# Side-Chain Chemistry at an Antibody Interface on a Mycobacterial AMP-Binding Enzyme

## The chemical problem

The target was an AMP-binding enzyme from Mycobacteriaceae, modelled as a chain that may be one domain of it. AMP-binding enzymes typically activate carboxylic acids by using ATP to form an adenylate.

Target: EQVKIRGYRIELGEIRSALAGLDGIEQAAVIAREDSPGDKRLVGYVTESVTGAADPADIRARLGQRLPAYMVPAAVVVLDALPLTVNGKLNVRALPAPEYIEREKYCAP

The binder was an antibody Fv, with heavy-chain residues marked H: and light-chain residues L:, each chain numbered sequentially. Every structure and every outcome described here was computed, not measured, so whether any of these designs binds remains unknown.

Starting design: VH: QVQLVQSGAEVRKPGASVKVSCKASGDGFIYYAFSWVRQAPGQGLEWMGSIFPYLGRIAYAQKFQGRVTITADESTSTAYMELSSLRSEDTAIYYCARGGLLRKFLASWGKGTLVTVSS VL: DIQMTQSPSTLSASIGDRVTITCRASEGIYKALAWYQQKPGKAPKLLIYKASTLQSGAPSRFSGSGSGTDFTLTISSLQPDDFATYYCQQFFSDRSTFGGGTKLEIK

Predicted structure:
């Protein structure tokens, strides 16, 4: 699956495969979300091999070692399960919005 | 924000059973874990058990194993907790709490249901 | 079952103080820990999950830290609204447990 973000054509499957290849990750999914109008962002969703062991910041850092910066998801959300349809496909509508609060979003001009 | 609407206060005699309901507003019922947490007067929080319908998982605290039954009905978006063989020590407020979407920490809480067990 | 030990059980502090509450697990739980605030007569409210992630809508003066067995909840500058009882909860095991609580009182 391919999406366009800020002029880049991005293969979501490549990001998903890189996430799934990291130690401590059981399952992975990647989508493009537009939680604010005009602001499309990549978000990764992962399940843990060991509950409580995954750290989104560490995951993003490890992805940055394998992928170009523009392919690293803006956020990684840890879930207890990925929501699948009866056909085994990802139920995108059931995925929660990420937390983008790693730093303050506002800054003084 | 989701509303968790719990059934009303109950009075029971020792040896009886009580069943408390918790109706969740909103969509996606099966993708949330529902937990029951009680609090006796002047005491702390005590986790009783949980159900996660999507995963088909039910767990009970050891203290309540054999006395508590937790169920969920997707068609009515309602979780239930039934406690049997009631004792005076079971007098407490019983909270329904719901996890975050696909996560088990208790993001939303009902207002509680007072259950009084007296002779 | 995993035992969660909170300390102190009661804490007296003044408005503006930096407050630290601790929670210890009887075995390693990585970061599978949440913190809750409860005011008298009210249901608990989630503050922190995954040990350090602030819940949406919770004041930024609250922070959590720790991994493994030792965890802390910190209030950077105590406000009148923060006088309450605080509970930790492990969700590492299917059989979750709460700590005994820490009552934060005005000095």
């Amino acid at each position: 699956e391919q999406v366009k973000i800020r002029g880049y054509r991005i293969e979501l499957g490549e990001i998903r495969s890189a996430l799934a290849g990291l130690d401590g990750i059981e399952q992975a999914a990647v989508i493009a979300r537009e939680d604010s109008p005009g602001d499309k962002r990549l978000v990764g969703y992962v399940t843990e091999s060991v509950t409580g062991a995954a750290d989104p910041a560490d995951i993003r850092a490890r992805l940055g070692q394998r992928l170009p910066a523009y392919m690293v998801p803006a956020a990684v959300v840890v879930l207890d399960a990925l929501p699948l349809t009866v056909n085994g496909k990802l139920n995108v509508r059931a995925l929660p919005a990420p937390e983008y609060i790693e730093r303050e979003k506002y800054c003084a001009p | 924000q989701v509303q968790l609407v719990q059934s009303g206060a109950e009075v029971r005699k020792p040896g009886a059973s009580v069943k408390v309901s918790c109706k969740a507003s909103g969509d996606g019922f099966i993708y949330y874990a529902f937990s029951w947490v009680r609090q006796a007067p002047g005491q702390g929080l005590e986790w009783m058990g949980s159900i996660f319908p999507y995963l088909g998982r039910i767990a009970y605290a050891q203290k309540f194993q054999g006395r508590v039954t937790i169920t969920a009905d997707e068609s009515t978006s309602t979780a239930y907790m039934e406690l049997s063989s009631l004792r005076s020590e079971d007098t407490a407020i019983y909270y329904c709490a719901r996890g975050g979407l696909l996560r088990k920490f208790l993001a939303s809480w009902g207002k509680g249901t007072l259950v009084t067990v007296s002779s | 079952d995993i035992q969660m030990t909170q300390s102190p059980s009661t804490l007296s502090a003044s408005i503006g103080d930096r407050v630290t509450i601790t929670c210890r697990a009887s075995e390693g739980i990585y970061k599978a820990l949440a913190w809750y605030q409860q005011k008298p007569g009210k249901a608990p409210k989630l503050l922190i999950y995954k040990a350090s992630t602030l819940q949406s809508g919770a004041p930024s003066r609250f922070s959590g830290s720790g991994s493994g067995t030792d965890f802390t909840l910190t209030i950077s500058s105590l406000q009148p609204d923060d006088f309450a009882t605080y509970y930790c909860q492990q969700f590492f095991s299917d059989r979750s447990t709460f700590g005994g609580g820490t009552k934060l009182e005005i000095k």

The site is mostly greasy and partly backbone. A strand ending in target Leu79 leads into a loop running from Asp80 to Leu84, with Ala94 and Pro96 close by. A second patch, from Val50 to Ala54, offers small side chains and exposed peptide groups. Charge is sparse: Glu48, Asp80 and Arg93. A binder must therefore cover small nonpolar surfaces while satisfying the polar backbone between them.

In the starting model, the heavy chain covered the first region and the light chain the second. This design was the first "current lead"; each mutant below was built on the lead of its moment and compared with it.

## CDR-H3 and CDR-L1 on the strand and the glycine loop

The first mutant combined four swaps, H:R103D, L:Y30L, L:K31R and L:Y49H, and was predicted to be severely damaging. In the lead, H:Arg103 lay against target Leu79, L:Tyr30 covered Val50, Gly52 and Ala53, and L:Lys31 paired with Gly52 backbone to backbone; L:Tyr49 had no steady contact. The mutant's placement could not be modelled reliably, so no new contacts can be read. Losing the Tyr30 ring may have contributed, but the swaps cannot be separated. The lead was unchanged.

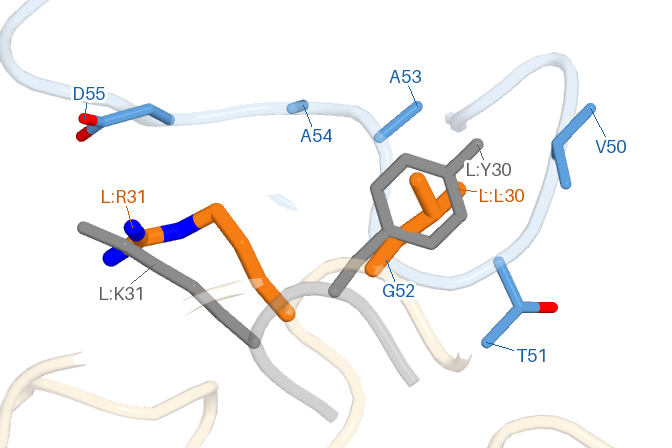
Close-up of L:Y30L and L:K31R beside target Val50, Thr51, Gly52 and Ala53, with the old side chains in gray, the new ones in orange and the target's residues in blue. Here and below, any dashes link polar atoms that lie close in one sampled model; the text goes by what most predictions agree on, which may be fewer bonds.

The next mutant held a single swap, H:L102Y, and its predicted affinity decreased greatly. H:Leu102 had sat against target Leu79 and Pro83, while its backbone hydrogen-bonded with that of Asp80. No trustworthy pose emerged for the tyrosine. A plausible inference is that the larger, more polar side chain suited this nonpolar spot poorly. The lead kept its leucine.

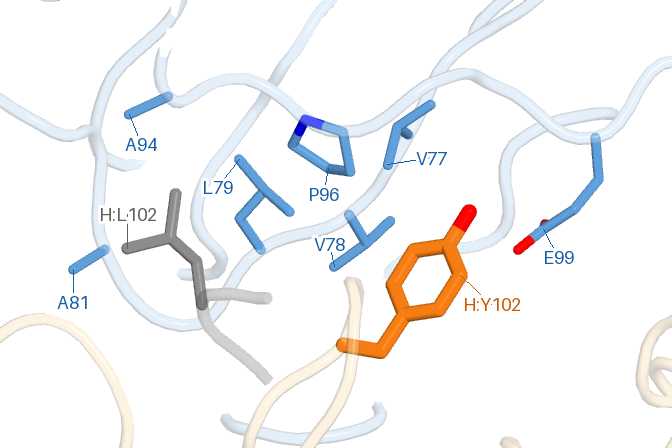
Close-up of H:L102Y, laid onto the earlier design's pose, with target Leu79, Ala81 and Pro96 among the residues drawn.

## CDR-H1 and CDR-H2 over the proline loop

Four swaps came together in the following mutant, H:Y31L, H:Y54S, L:Y30V and L:Y49N, which was expected to be a far weaker binder. H:Tyr31 had covered target Pro83 and Ala94 and hydrogen-bonded to Asn91. H:Tyr54 had rested on Ala81, Leu82 and Pro83, with its side chain hydrogen-bonding to the backbone of Leu82 and Leu84. The model could not settle on a pose. Three contacting aromatic rings were lost at once, a likely but undivided cause. The lead stood.

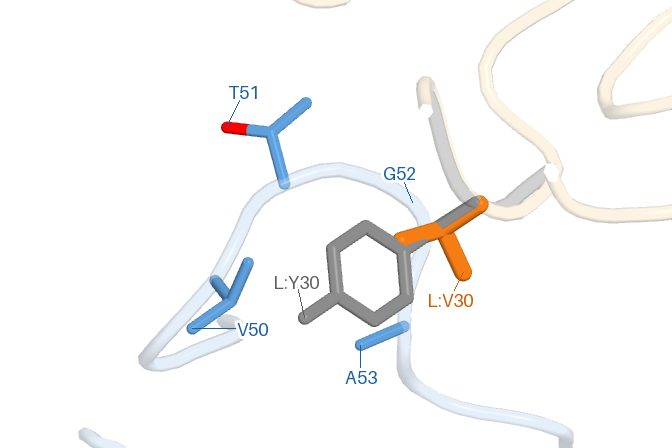
Close-up of L:Y30V, laid onto the earlier design's pose, beside target Val50, Thr51, Gly52 and Ala53.

Another four-part mutant, H:Y31R, H:R103L, L:K31H and L:L54Q, was likewise predicted to be highly damaging. It replaced H:Tyr31 on Pro83, Ala94 and Asn91, H:Arg103 on Leu79, and L:Lys31 at Gly52; L:Leu54 had no steady contact to lose. Again the pose was unreliable. Arginine at H:31 gave up the aromatic ring, which may have mattered, though the other swaps confound the reading. The lead was retained.

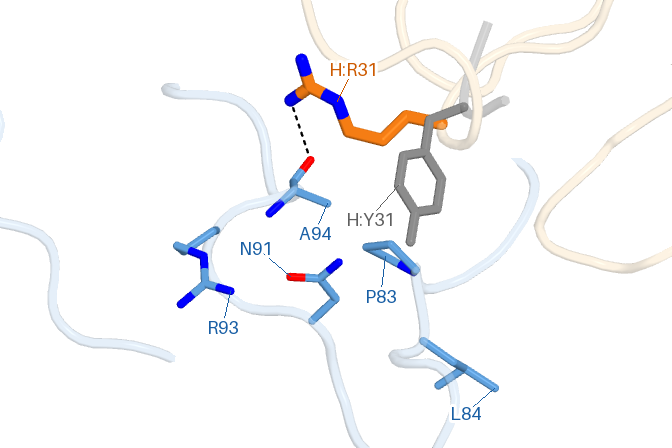
Close-up of H:Y31R near target Pro83, Leu84, Asn91, Arg93 and Ala94.

## The Ala94 to Pro96 segment

With H:L101R alone, predicted affinity increased, and this mutant became the current lead. H:Leu101 had only rested on target Pro96. H:Arg101 kept that contact and added a side-chain hydrogen bond to the backbone of Ala94. That extra polar contact is a reasonable, though unproven, source of the gain.

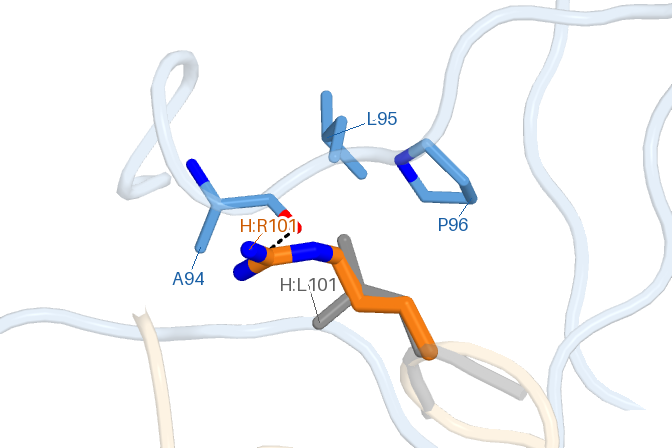
Close-up of H:L101R near target Ala94, Leu95 and Pro96.

H:G28F, added to that lead, was also predicted to be advantageous and was carried forward. Glycine at H:28, in CDR-H1, had made no steady contact. Phenylalanine there lay against target Arg93 and Ala94, while H:Arg101 gave up its contact with Pro96 and now touched Ala94. The likely benefit was new nonpolar, aromatic surface where the glycine had offered no side chain.

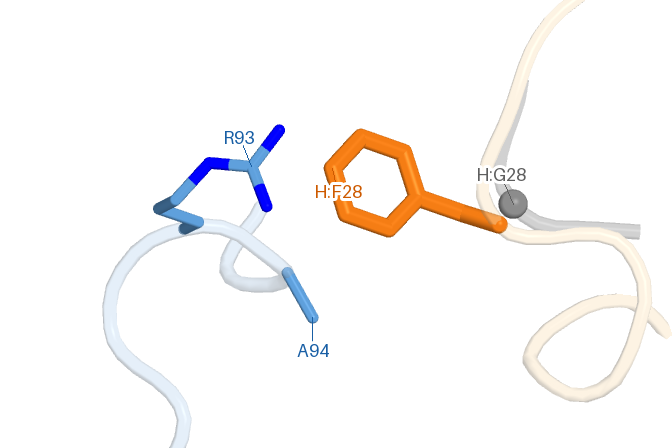
Close-up of H:G28F near target Arg93 and Ala94.

The single swap H:R101Y was then predicted to be strongly damaging, and the lead kept its arginine. The contacts do not explain this. H:Tyr101 retained the hydrogen bond to the Ala94 backbone and touched both Ala94 and Pro96, and H:Arg103 gained a hydrogen bond to the Val78 backbone. The only listed loss was the contact between H:Phe28 and target Arg93. Evidently, the bond to Ala94 was not enough to secure a good prediction.

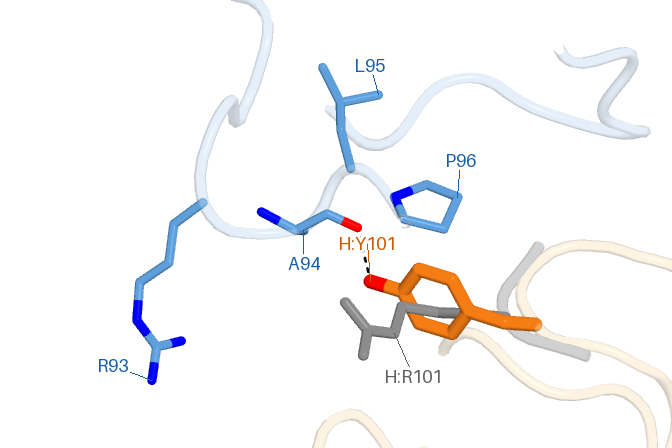
Close-up of H:R101Y near target Arg93, Ala94, Leu95 and Pro96.

## Asp80 and the light-chain periphery

H:K104R was predicted to be tolerated, with affinity essentially unchanged, and was not adopted at this point. H:Lys104 touched target Asp80 and hydrogen-bonded to it through its own backbone. Arginine preserved both contacts and added a salt bridge. Since both side chains are positively charged, the swap was conservative, and the added bridge brought no visible advantage.

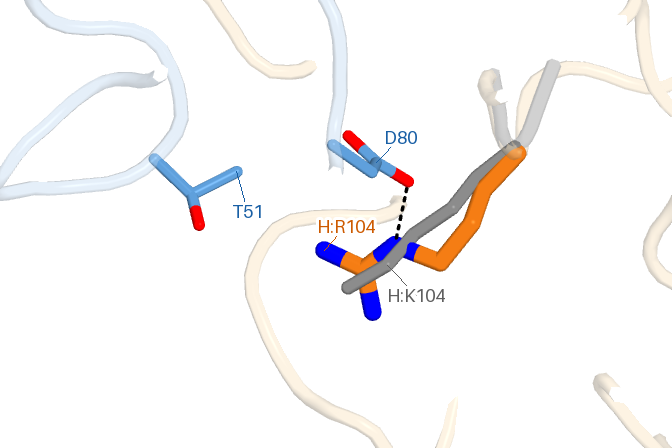
Close-up of H:K104R near target Thr51 and Asp80.

In CDR-L2, L:S56D was also expected to be neutral, leaving the lead in place. Both serine and aspartate only grazed target Glu99. Such marginal contact probably left the swap little to influence, even though it placed a negative charge near another.

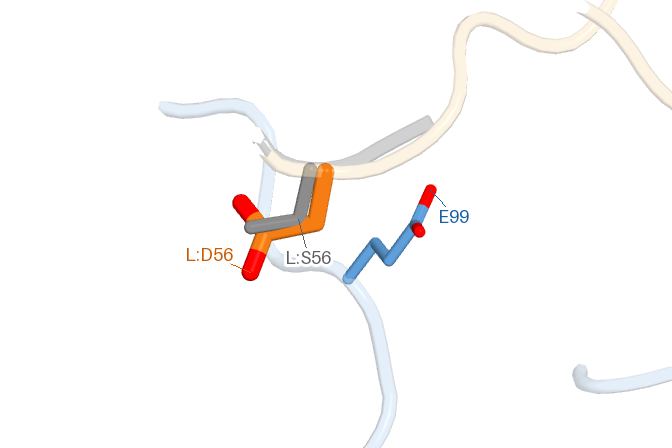
Close-up of L:S56D near target Glu99.

## CDR-H1 and CDR-H2 revisited

H:Y31K, tested alone, was predicted to be severely damaging and was not carried forward. The tyrosine's contacts with target Pro83 and Ala94, and its hydrogen bond to Asn91, had no dependable replacement because the mutant's pose was uncertain. Lysine can form hydrogen bonds but has no aromatic ring, so the missing ring is a plausible cause.

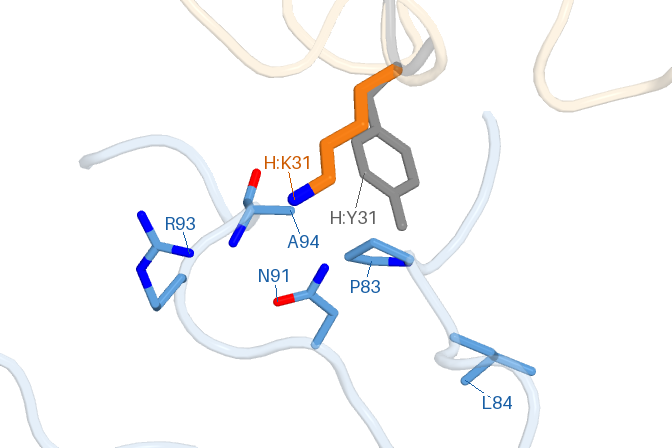
Close-up of H:Y31K, laid onto the earlier design's pose, near target Pro83, Leu84, Asn91, Arg93 and Ala94.

H:L55I made almost no difference to predicted affinity, and the lead retained leucine. Either side chain rested on target Ala81. The two are nonpolar isomers of equal size, which probably accounts for the neutral result.

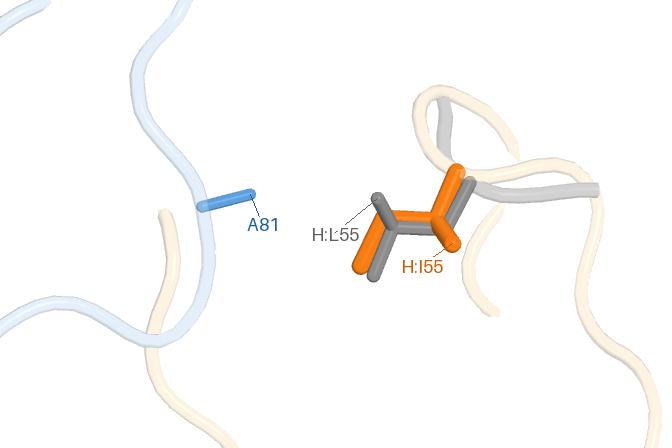
Close-up of H:L55I near target Ala81.

## Heavy-chain center and light-chain edge

Four swaps, H:A33T, H:R101L, H:K104R and L:F91Y, made up the next mutant, which was expected to be a stronger binder and became the current lead. H:Leu101 lost arginine's hydrogen bond to Ala94 but touched both target Ala94 and Pro96. H:Arg104 kept its backbone hydrogen bond to Asp80, without the salt bridge seen earlier. H:Thr33 made no steady contact, and L:Tyr91 merely brushed Thr51, as phenylalanine had. Elsewhere, H:Tyr31 gained a side-chain hydrogen bond to the Leu84 backbone, while H:Leu55 loosened from Ala81. H:K104R had been neutral alone; the gain cannot be assigned among the swaps.

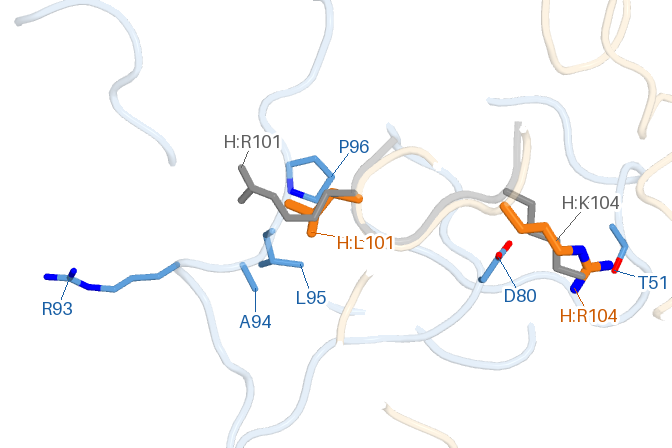
Close-up of H:R101L and H:K104R near target Asp80, Arg93, Ala94 and Pro96.

L:F92Y was predicted to be tolerated, with no clear change, and the lead kept phenylalanine. L:Phe92 covered target Val50 and Thr51, whereas tyrosine kept only the contact with Thr51. Retaining an aromatic ring may have compensated for that small loss.

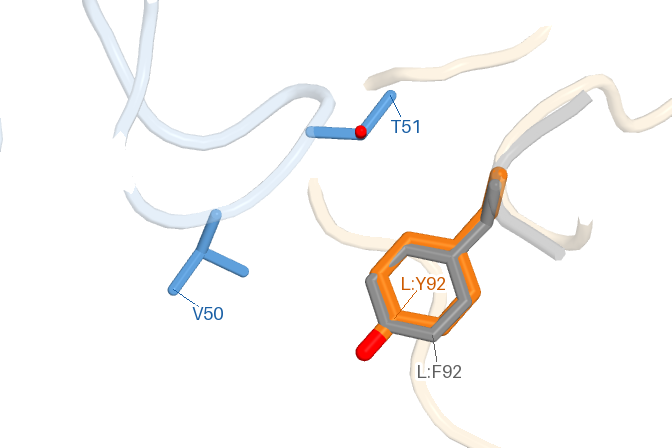
Close-up of L:F92Y near target Val50 and Thr51.

## The central loops

The mutant with H:L55E, H:L102D, L:A32V and L:Y91K was predicted to be greatly damaging, so the lead remained. H:Leu102 was the major contact altered, resting on target Leu79 and Pro83 and pairing with the Asp80 backbone. The other three positions made only glancing contact with Ala81, Thr51 or Gly52. No clear binding pose was obtained. Aspartate would put a negative charge on a nonpolar surface close to Asp80, a probable liability, but the combination prevents firm attribution.

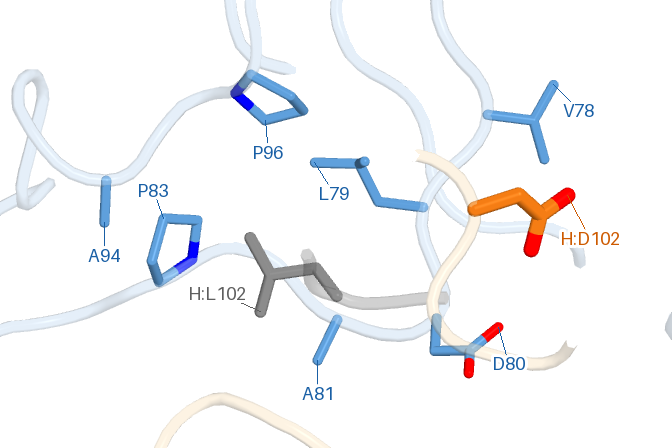
Close-up of H:L102D, laid onto the earlier design's pose, near target Leu79, Asp80, Ala81 and Pro83.

H:Y54G, a lone swap, sharply decreased predicted affinity and was dropped. H:Tyr54 had spanned target Ala81, Leu82, Pro83 and Leu84, with side-chain hydrogen bonds to the backbone of Leu82 and Leu84. Glycine made no steady contact. H:Phe52 moved onto Ala81 and H:Arg104 formed a salt bridge with Asp80, yet H:Leu101 lost Ala94 and H:Arg103 lost Leu79. The missing aromatic side chain is the likeliest cause, and the new contacts did not make up for it.

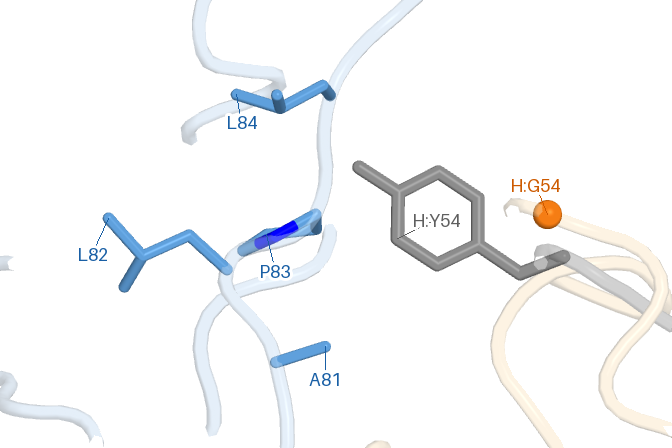
Close-up of H:Y54G near target Ala81, Leu82, Pro83 and Leu84.

H:F28D, H:L101I, H:L102K and L:K50S were combined next, and the mutant was expected to be a much weaker binder. These swaps affected H:Phe28 on target Arg93 and Ala94, H:Leu101 on Ala94 and Pro96, H:Leu102 on Leu79 and Pro83, and L:Lys50, which bridged to Glu48 and hydrogen-bonded to the Ala54 backbone. The modelled pose was not dependable. Loss of nonpolar cover and of the Glu48 salt bridge may both have counted, in unknown proportion. The lead was kept.

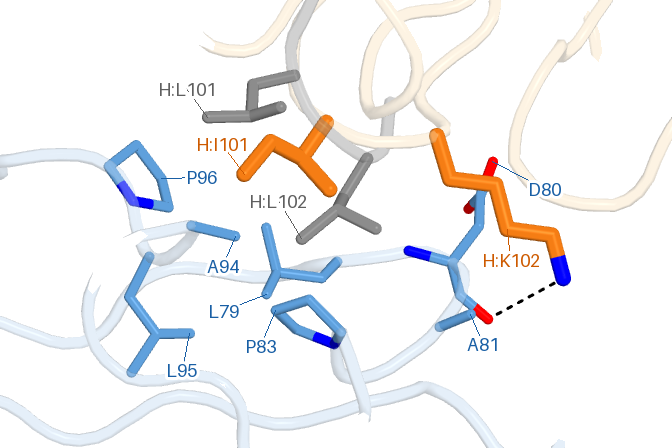
Close-up of H:L102K and H:L101I near target Leu79, Asp80, Pro83, Ala94 and Pro96.

A further mutant joined H:Y31I, H:Y54G, L:I29V and L:A32Y, and was predicted to be severely damaging. Both heavy-chain tyrosines that gripped the target's Ala81 to Leu84 loop were gone, along with their hydrogen bonds; the two light-chain positions had only grazed Thr51 or Gly52. No credible pose was recovered. Since H:Y54G was damaging alone, it probably contributed here, but the shares of the other swaps are unknown. The lead did not change.

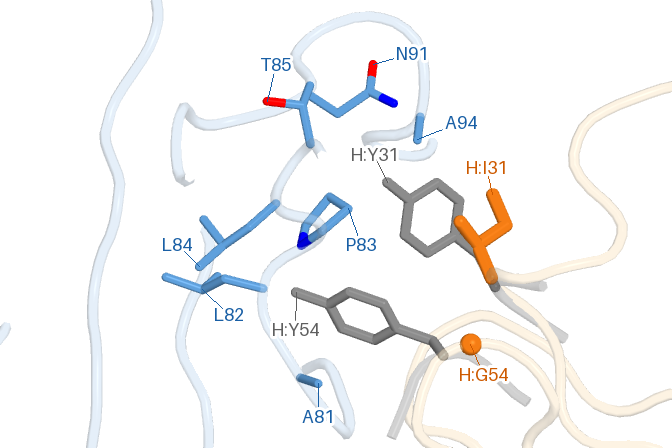
Close-up of H:Y31I and H:Y54G, laid onto the earlier design's pose, near target Leu82, Pro83, Leu84, Asn91 and Ala94.

The overall best was therefore the mutant that introduced H:A33T, H:R101L, H:K104R and L:F91Y on top of H:G28F. Position H:101 had returned to its original leucine. It was predicted to bind far more strongly than the starting design.

Final design: VH: QVQLVQSGAEVRKPGASVKVSCKASGDFFIYYTFSWVRQAPGQGLEWMGSIFPYLGRIAYAQKFQGRVTITADESTSTAYMELSSLRSEDTAIYYCARGGLLRRFLASWGKGTLVTVSS VL: DIQMTQSPSTLSASIGDRVTITCRASEGIYKALAWYQQKPGKAPKLLIYKASTLQSGAPSRFSGSGSGTDFTLTISSLQPDDFATYYCQQYFSDRSTFGGGTKLEIK

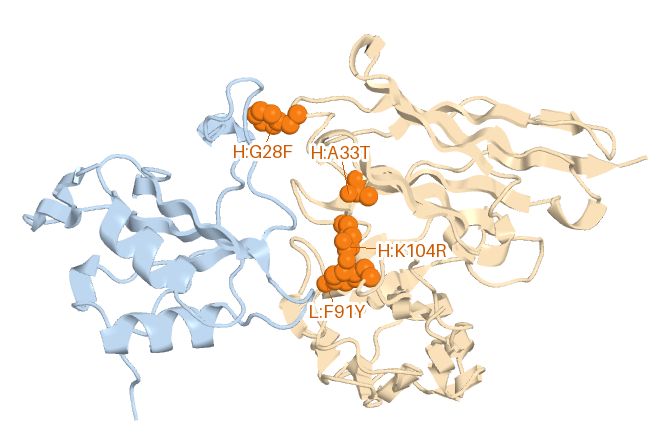
The whole final complex, with the target in pale blue, the binder in pale orange and the side chains that differ from the start shown as orange spheres.

## What this target wants from a binder

The predictions favor tyrosine at H:31 and H:54, where an aromatic ring covers the target's proline loop and a hydroxyl can hydrogen-bond. Lysine at H:31 and glycine at H:54 each failed alone; the other replacements failed only within combinations. Leucine is favored at H:102, against target Leu79 and Pro83: tyrosine failed alone, while aspartate and lysine failed in mixed company.

Phenylalanine at H:28 is favored for covering Arg93 and Ala94. H:101 is less easily summarized: arginine improved on leucine in the starting design, leucine returned within a successful combination, and tyrosine failed despite good contacts. At H:104, either lysine or arginine appears suitable beside Asp80.

On the light chain, L:Tyr30 and L:Lys50 look worth keeping for their contacts with the glycine loop and Glu48, though neither was tested alone. L:92 accepts phenylalanine or tyrosine. H:55 accepts leucine or isoleucine, and L:56 seems to matter little. The predictions advise against stripping aromatic rings from the proline loop, and they give reason for caution about placing charge against Leu79 and Pro83.